The target is a DUF2513 domain-containing protein from Lachnospiraceae.

Target sequence: MKLNPECIRDILFEIESETSFGISFEYEPTRGKVAERLQKYEPEEVFYHIKQCELNGYLYNVSWYMDPSCMVTDLMPKAHSFLSDIREDTNWSKTKEISKKVGSASLNALTEIATGVISSLIQKQLGLQ

Starting minibinder sequence: QKYHLNRFPFDNDVSSPEVEKVKAEAEKQMDEIEEAVKAAEGMSEEDKEKVYEAAVDPAIRIYIKLWRAKKKAREAQ

This is the structural model for those sequences.
């Protein structure tokens, strides 16, 4: 399945919003337990992108259940950094635009682009660009 | 434990010949998964985890198949 940056962003923001000490994120489409932010995606797309986030080291302690469902304990530090970089809508829009222009579909490339967008903004604020 | 055996829940919210066929497939697959898990009871914890890991993708695939069959059945009504 082709990576969908909007789905990745929505998954990571939902996990950020639901997780804390002793509280995990759960995705249980078989029981209708689907956060509003994720309801626009078919279950196949959500499962695919959670797996991609796990494989790329963005998620801490993912459990997979055969009913099927999954639970995520927390975000890894690089996911927190990514969300920080794209939290402002203009930064997210620039990140997506550049990702589309370079034809990149990898999660690591998306994260590097987001870092570059923030670095460019900082250089402009300091008057170095 | 990273992987967990839970039985796929079945309901009767919508039906069609395709939905019932996929439900029967899912029941057979879950029985096979449970048998593989039971057979793994004498294995190391590492080897048990590999048995559980191998069952996750089939469980997701059969659920997606069922989800699509139900969607088709709803749209036909």
């Amino acid at each position: 399945m082709k990576l969908n940056p909007e789905c990745i962003r929505d998954i990571l923001f939902e996990i950020e919003s639901e997780t804390s000490f002793g509280i995990s994120f759960e995705y249980e489409p078989t029981r209708g337990k689907v956060a509003e932010r994720l309801q626009k995606y078919e279950p196949e797309e959500v499962f695919y992108h959670i797996k991609q986030c796990e494989l790329n080291g963005y998620l801490y302690n993912v459990s997979w259940y055969m009913d099927p469902s999954c639970m995520v304990t927390d975000l890894m530090p690089k996911a927190h950094s990514f969300l920080s970089d794209i939290r402002e809508d203009t930064n997210w829009s620039k990140t997506k635009e550049i990702s589309k222009k370079v034809g990149s579909a990898s999660l690591n490339a998306l994260t590097e682009i987001a870092t570059g967008v923030i670095s460019s903004l900082i250089q402009k604020q300091l008057g170095l660009q | 434990q990273k992987y967990h055996l839970n039985r796929f829940p079945f309901d009767n919210d919508v039906s069609s010949p395709e939905v019932e066929k996929v439900k029967a497939e899912a029941e057979k697959q879950m029985d096979e998964i449970e048998e593989a898990v039971k057979a793994a009871e004498g294995m190391s914890e590492e080897d048990k985890e590999k048995v559980y890991e191998a069952a996750v993708d089939p469980a997701i695939r059969i659920y997606i198949k069922l989800w699509r069959a139900k969607k088709k059945a709803r749209e036909a009504q």

All structures and changes in binding described here were computed, and none was measured in the lab.

The first variant carried Y3L, and it was predicted to bind the target far more loosely than the starting design, which served as the reference. Y3, in the binder's N-terminal loop, had packed against W64 on a target strand. With leucine there, the complex could not be modelled with confidence, so no new contacts could be read. Leucine is hydrophobic but lacks a broad, flat ring, which may be what the target's tryptophan needed. Y3 was kept.

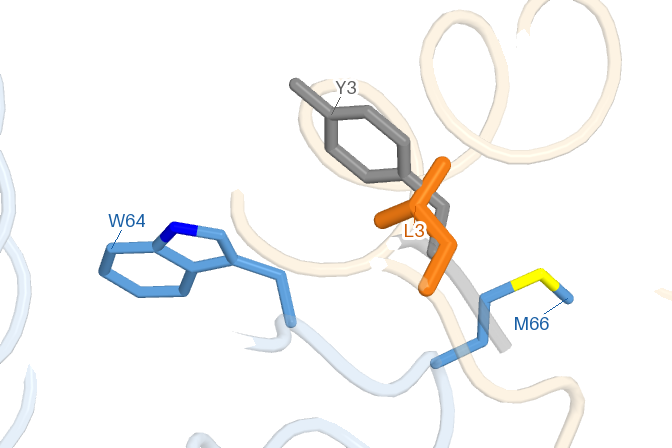
Y3L beside target W64 and M66, with the old side chain in gray, the new one in orange and the target's residues in blue. Only one of the repeated predictions is pictured each time, with dashes for its possible hydrogen bonds; the text follows the consensus of the predictions, so the two can differ.

For K2E, the prediction was that binding went down. Binder K2 had formed a salt bridge with target E54, and its backbone had hydrogen-bonded to that of target W64. The glutamate did neither and only grazed target Y65. Binder Y3 also lost its packing on W64, and binder H4 its backbone bonds to target W64 and M66, while binder V37 gained a contact with M66. Reversing the charge near E54 probably unseated this whole stretch of loop. The change was dropped.

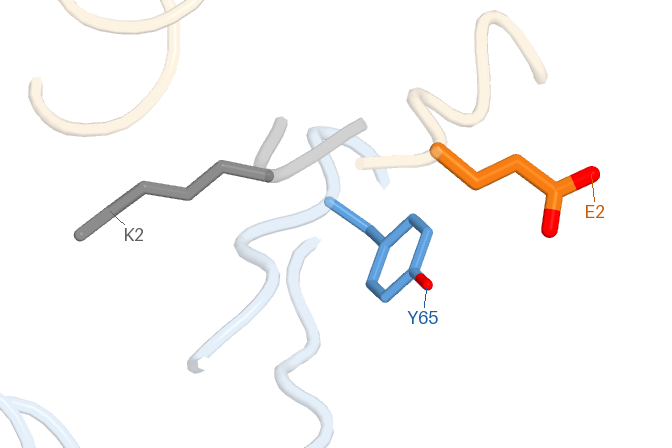
K2E near target Y65, with the old binder superposed on the new pose.

With R7H, the modelled association seemed to hold. Arginine and histidine alike only brushed target D67 from this loop position. The neighbouring binder N6 gained hydrogen bonds to the backbone of target M66 and D67 and to the D67 side chain, but these brought no clear benefit. Position 7 appeared to contribute little, and the reference stayed as it was.

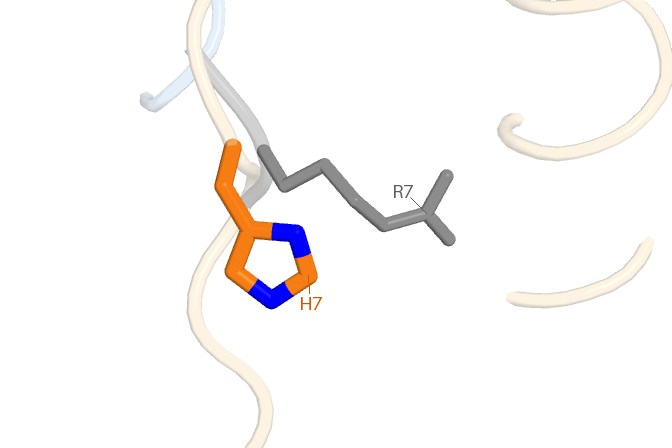
R7H, with no target residue near enough to be drawn.

The next variant combined Y52F/I60W in the binder's second helix, and it was a looser predicted binder than the reference. Y52 had made only a glancing contact with target M66, and phenylalanine made no lasting one. I60 had packed against target F47, W64 and P68. Tryptophan kept these partners, reached M66 and hydrogen-bonded to the backbone of target Y65. In the binder's loop, however, N6 and P9 came away from target D67, and F8 moved from P68 to D67. The large ring may have disturbed the loop's fit, though the two changes could not be separated. Neither was kept.

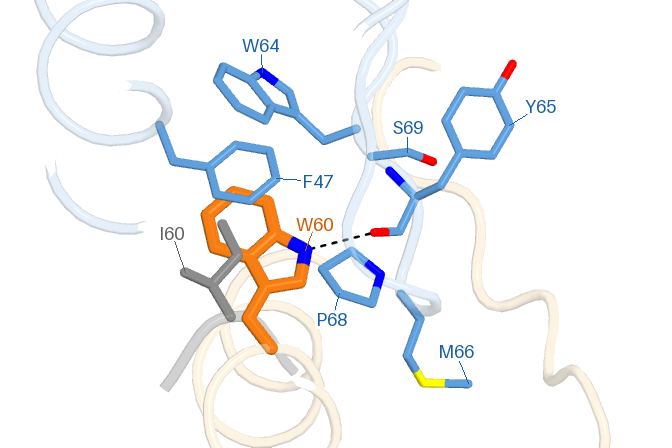
I60W among target F47, W64, Y65, M66, P68 and S69.

The computed verdict on N6T was that binding went up. Binder N6 had packed against target Y65 and D67, whereas the threonine merely skimmed target M66. The pose shifted: binder Y3 gained a hydrogen bond to target K51, binder Y63 reached M66, and binder F8 traded target P68 for D67. Binder H4 lost its backbone bond to M66, and binder P9 its packing on D67. Threonine's own contacts did not explain the gain, although its branched side chain may have favored a different loop shape. This variant became the reference.

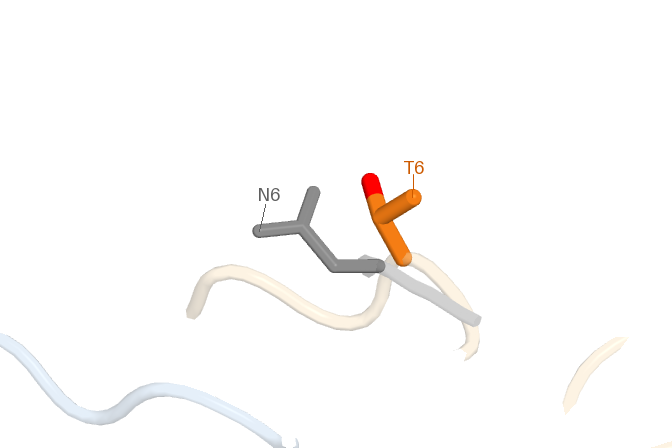
N6T, with the old binder superposed on the new pose and no target residue near enough to be drawn.

With A59S added, the predicted association improved greatly. Alanine and serine both packed against target M66 from the binder's second helix, so the visible differences lay elsewhere. The pose shifted again, and binder K2 gained a hydrogen bond to the backbone of target V62. Binder H4 recovered its backbone bond to M66, and binder T6 now bonded to the M66 backbone too. The bond from binder Y3 to target K51 was lost, as was the packing of binder L5 on M66 and F8 on target D67. A small polar side chain may have helped the loop settle along the target's backbone, though no hydrogen bond from serine to the target was seen. The reference now carried N6T/A59S.

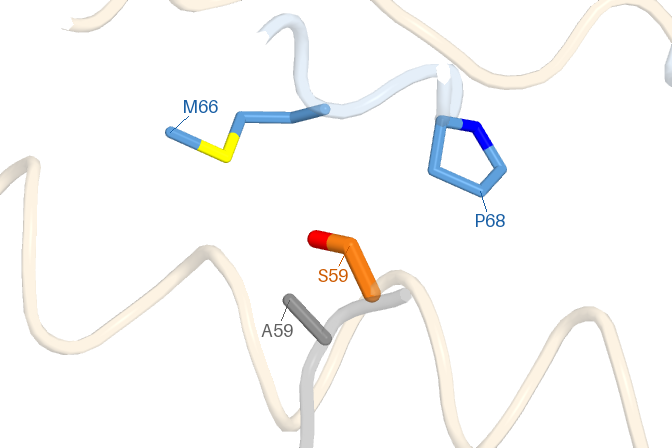
A59S beside target M66 and P68.

F8M/E34Y produced a variant that was expected to bind far more loosely than this reference. Binder F8, which now rested on target P68, gave way to a methionine that scarcely reached target D67. Position 34, in the binder's first helix, had no stable contact with the target as either residue. The pose moved, and binder K2 lost its bond to the target V62 backbone, while binder T6 lost its bonds to the backbone of target M66 and D67. New packing by binder L5, Y63 and I64 evidently did not compensate. Both changes were set aside.

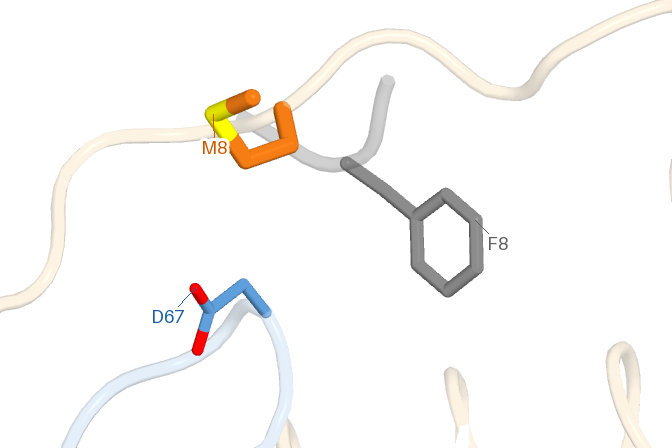
F8M near target D67, with the old binder superposed on the new pose.

For F8M alone, predicted binding was sharply down. The methionine packed against target D67 in place of P68, the pose shifted, and binder K2 and T6 lost the same hydrogen bonds as before. Binder L5, M30 and Y63 gained packing on target M66. F8M was therefore enough to cause a large loss without E34Y. In this version of the loop, the ring's contact with P68 may have helped hold the hydrogen bonds in position. The reference was unchanged.

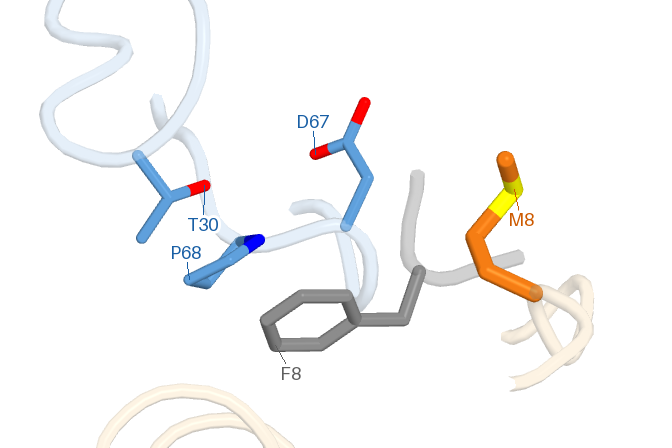
F8M beside target T30, D67 and P68.

With F10I, computed binding seemed to stay level. Neither side chain at this loop position made steady contact with the target. Binder T6 lost its hydrogen bond to the side chain of target D67, and binder P9 its packing on target R31, at no evident cost. The loop tolerated this exchange of hydrophobic residues, but it was not carried forward.

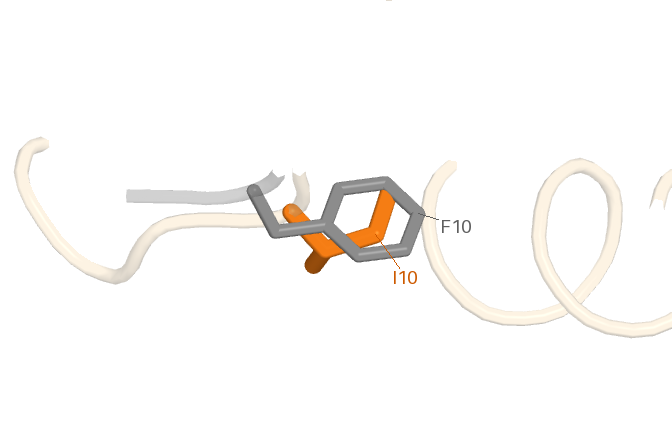
F10I, with no target residue near enough to be drawn.

The variant with H4M/W67M was modelled as a much looser binder than the reference. Methionine at binder position 4 preserved the backbone bonds to target W64 and M66 and the packing on target Y65. In the second helix, binder W67 had covered target E42 and P43, whereas methionine reached only P43. Binder K2 lost its bond to target V62, binder D57 its salt bridge with target K51, and binder Y63 its packing on target F47. Losing tryptophan's broad surface was a plausible cause, but H4M could not be excluded. The pair was discarded.

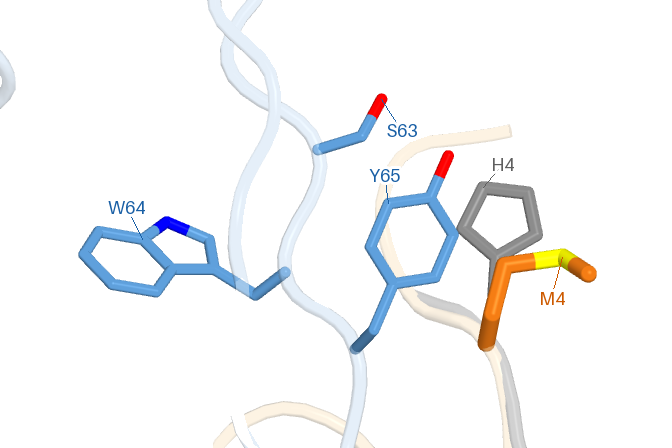
H4M beside target S63, W64 and Y65.

For P9S/V56N, the prediction put binding down. Binder P9 had packed against target T30, R31 and D67, and serine only grazed them. Binder V56, in the second helix, had packed against target W64 and M66, and asparagine made only faint contact there. The binder's K2 bond to target V62, T6 bond to target D67 and D57 salt bridge with target K51 also disappeared. Both changes replaced nonpolar packing with short polar groups that found no firm partner, so either could have contributed. Neither was retained.

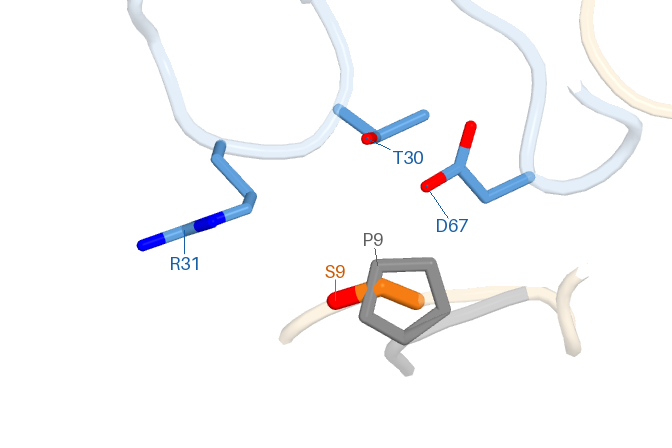
P9S beside target T30, R31 and D67.

With R68V, the modelled association deteriorated badly. Binder R68, in the second helix, had formed a salt bridge with target E44, and the short, uncharged valine made no stable contact. The pose shifted, and the distant loop lost the bonds from binder K2 and T6 to the target's backbone, although binder L5 and F8 found new packing. The salt bridge may have helped orient the whole binder, and valine's poor fit to helices could have added to the cost. R68 stayed.

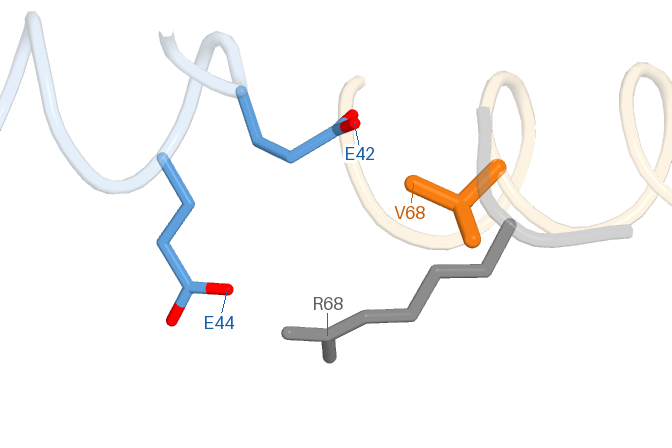
R68V beside target E42 and E44.

The next change was I60L, and the resulting variant was predicted to bind much more loosely than the reference. Binder I60 had sat against target F47, W64 and P68, and with leucine no reliable arrangement of the complex emerged. The two residues share a size and a hydrophobic character but branch at different carbons. Together with the Y52F/I60W result, this suggested that the site was sensitive to shape, and isoleucine was retained.

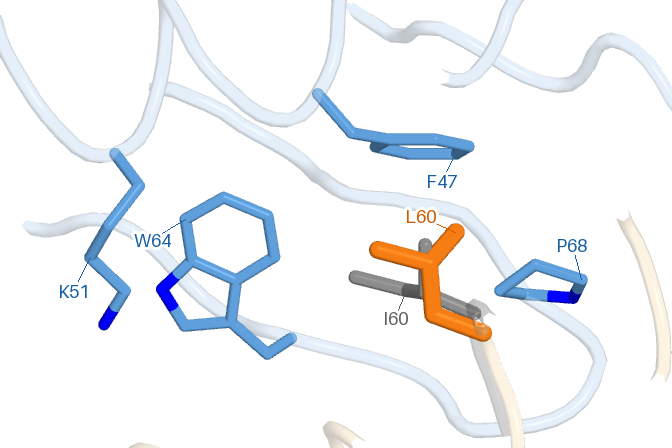
I60L among target F47, K51, W64 and P68.

On Y3H/S59Q, the computed verdict was that binding went steeply down. Binder Y3 had packed on target W64 and binder S59 on target M66, but the variant's placement was too uncertain to show new contacts. Histidine is smaller and more polar than tyrosine, so the result echoed Y3L. Glutamine may also have been too long for a site that had accommodated alanine and serine. The effects could not be disentangled, and both changes were dropped.

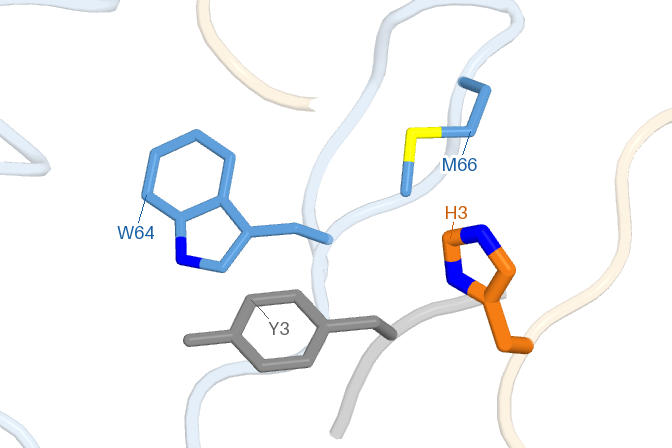
Y3H beside target W64 and M66, with the variant superposed on the earlier design's pose.

With F8M/P9E, the predicted association improved. Binder M8 again packed on target D67 rather than P68. Binder E9 gave up proline's packing on target T30, R31 and D67 and formed a salt bridge with R31, while the hydrogen bonds of binder K2 and T6 survived. Since F8M alone had been strongly unfavorable, P9E made the difference in the presence of methionine. Its charge pairing may have supplied the anchorage that F8 once provided, something the uncharged serine at position 9 had not offered. P9E was not tested with F8, so any benefit from methionine remained unknown. Both changes entered the reference.

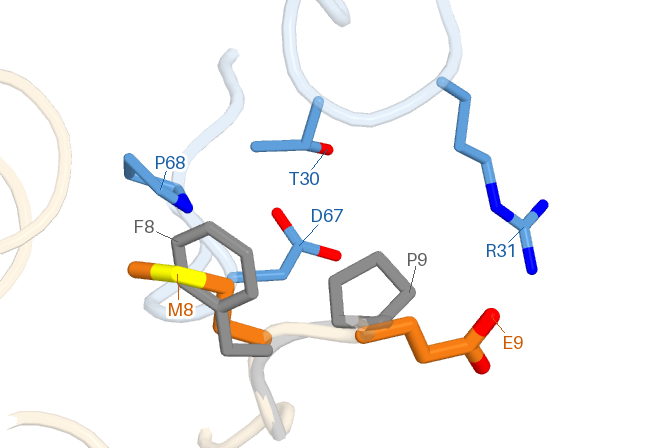
F8M/P9E beside target T30, R31, D67 and P68.

The variant carrying I60R/I64A was a looser binder than the new reference in the prediction. Binder R60 still packed on target F47 but lost W64 and P68, and binder A64 kept target E44 but no longer reached P43. Binder D57 lost its salt bridge with target K51, and binder Y63 its contact with F47. Binder K2 lost its bond to target V62 and lay near the like charge of K51. A charged residue in a hydrophobic site and a shortened neighbour could each have weakened the helix's packing. Both isoleucines were kept.

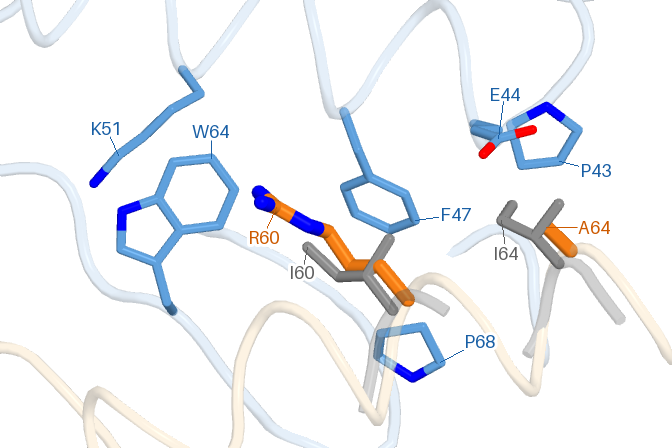
I60R/I64A among target P43, E44, F47, K51, W64 and P68.

For M8Y, modelled binding was down by a wide margin. Binder M8 had packed on target D67, and the tyrosine variant gave no trustworthy model of the complex. Phenylalanine had been accommodated here earlier, so an aromatic ring was not in itself the obstacle. The extra hydroxyl, or a ring next to binder E9, may have fitted poorly, but no contacts were available to decide. M8 remained.

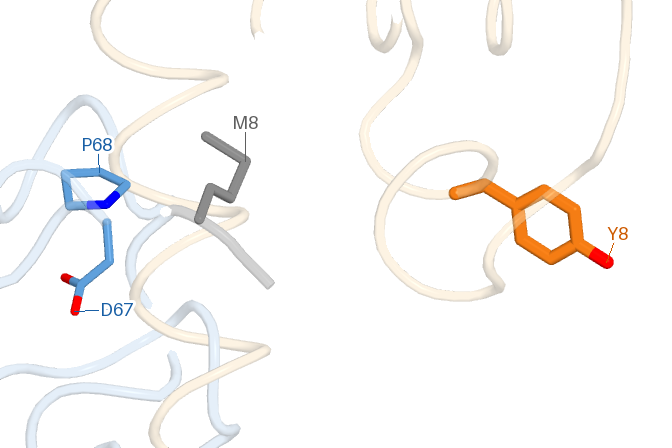
M8Y beside target D67 and P68, with the variant superposed on the earlier design's pose.

The best design overall carried N6T/F8M/P9E/A59S. It was predicted to bind far better than the starting design, and its interface was modelled with confidence.

Final sequence: QKYHLTRMEFDNDVSSPEVEKVKAEAEKQMDEIEEAVKAAEGMSEEDKEKVYEAAVDPSIRIYIKLWRAKKKAREAQ

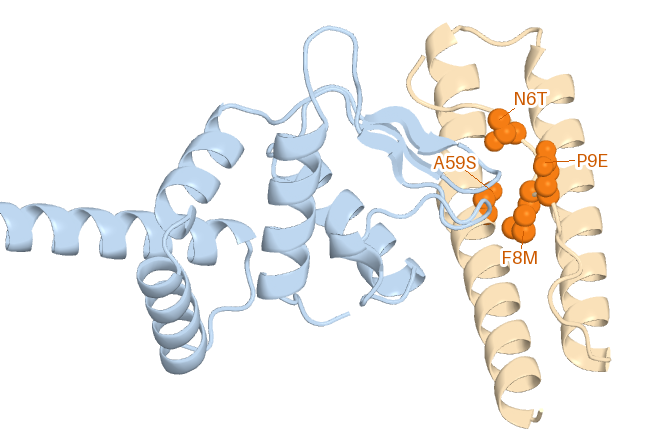
The final complex, with the target in pale blue, the binder in pale orange and the side chains that differ from the start as orange spheres.

For this target, the predictions favored a binder loop hydrogen-bonded along the target's backbone from V62 to D67, through binder K2, H4 and T6. They favored a positive charge at binder position 2 for target E54 and tyrosine at position 3 for target W64. Positions 8 and 9 had to be chosen together, since methionine at 8 was favorable only alongside the glutamate at 9 that paired with target R31. Positions 7 and 10 tolerated the changes tried.

On the binder's second helix, the predictions favored a small serine at 59 against target M66 and isoleucine at 60 against target F47, W64 and P68. Binder V56, Y63, I64 and W67 supplied the surrounding hydrophobic packing, though none was changed alone. Binder D57, R68 and K71 met the opposite charges of target K51, E44 and E42, with R68 the one tested directly. The predictions argued against reversing the charge at 2, removing it at 68, replacing Y3 or I60, and placing tyrosine at 8 beside E9. They also argued against accepting new packing at the expense of the loop's hydrogen bonds to the target's backbone.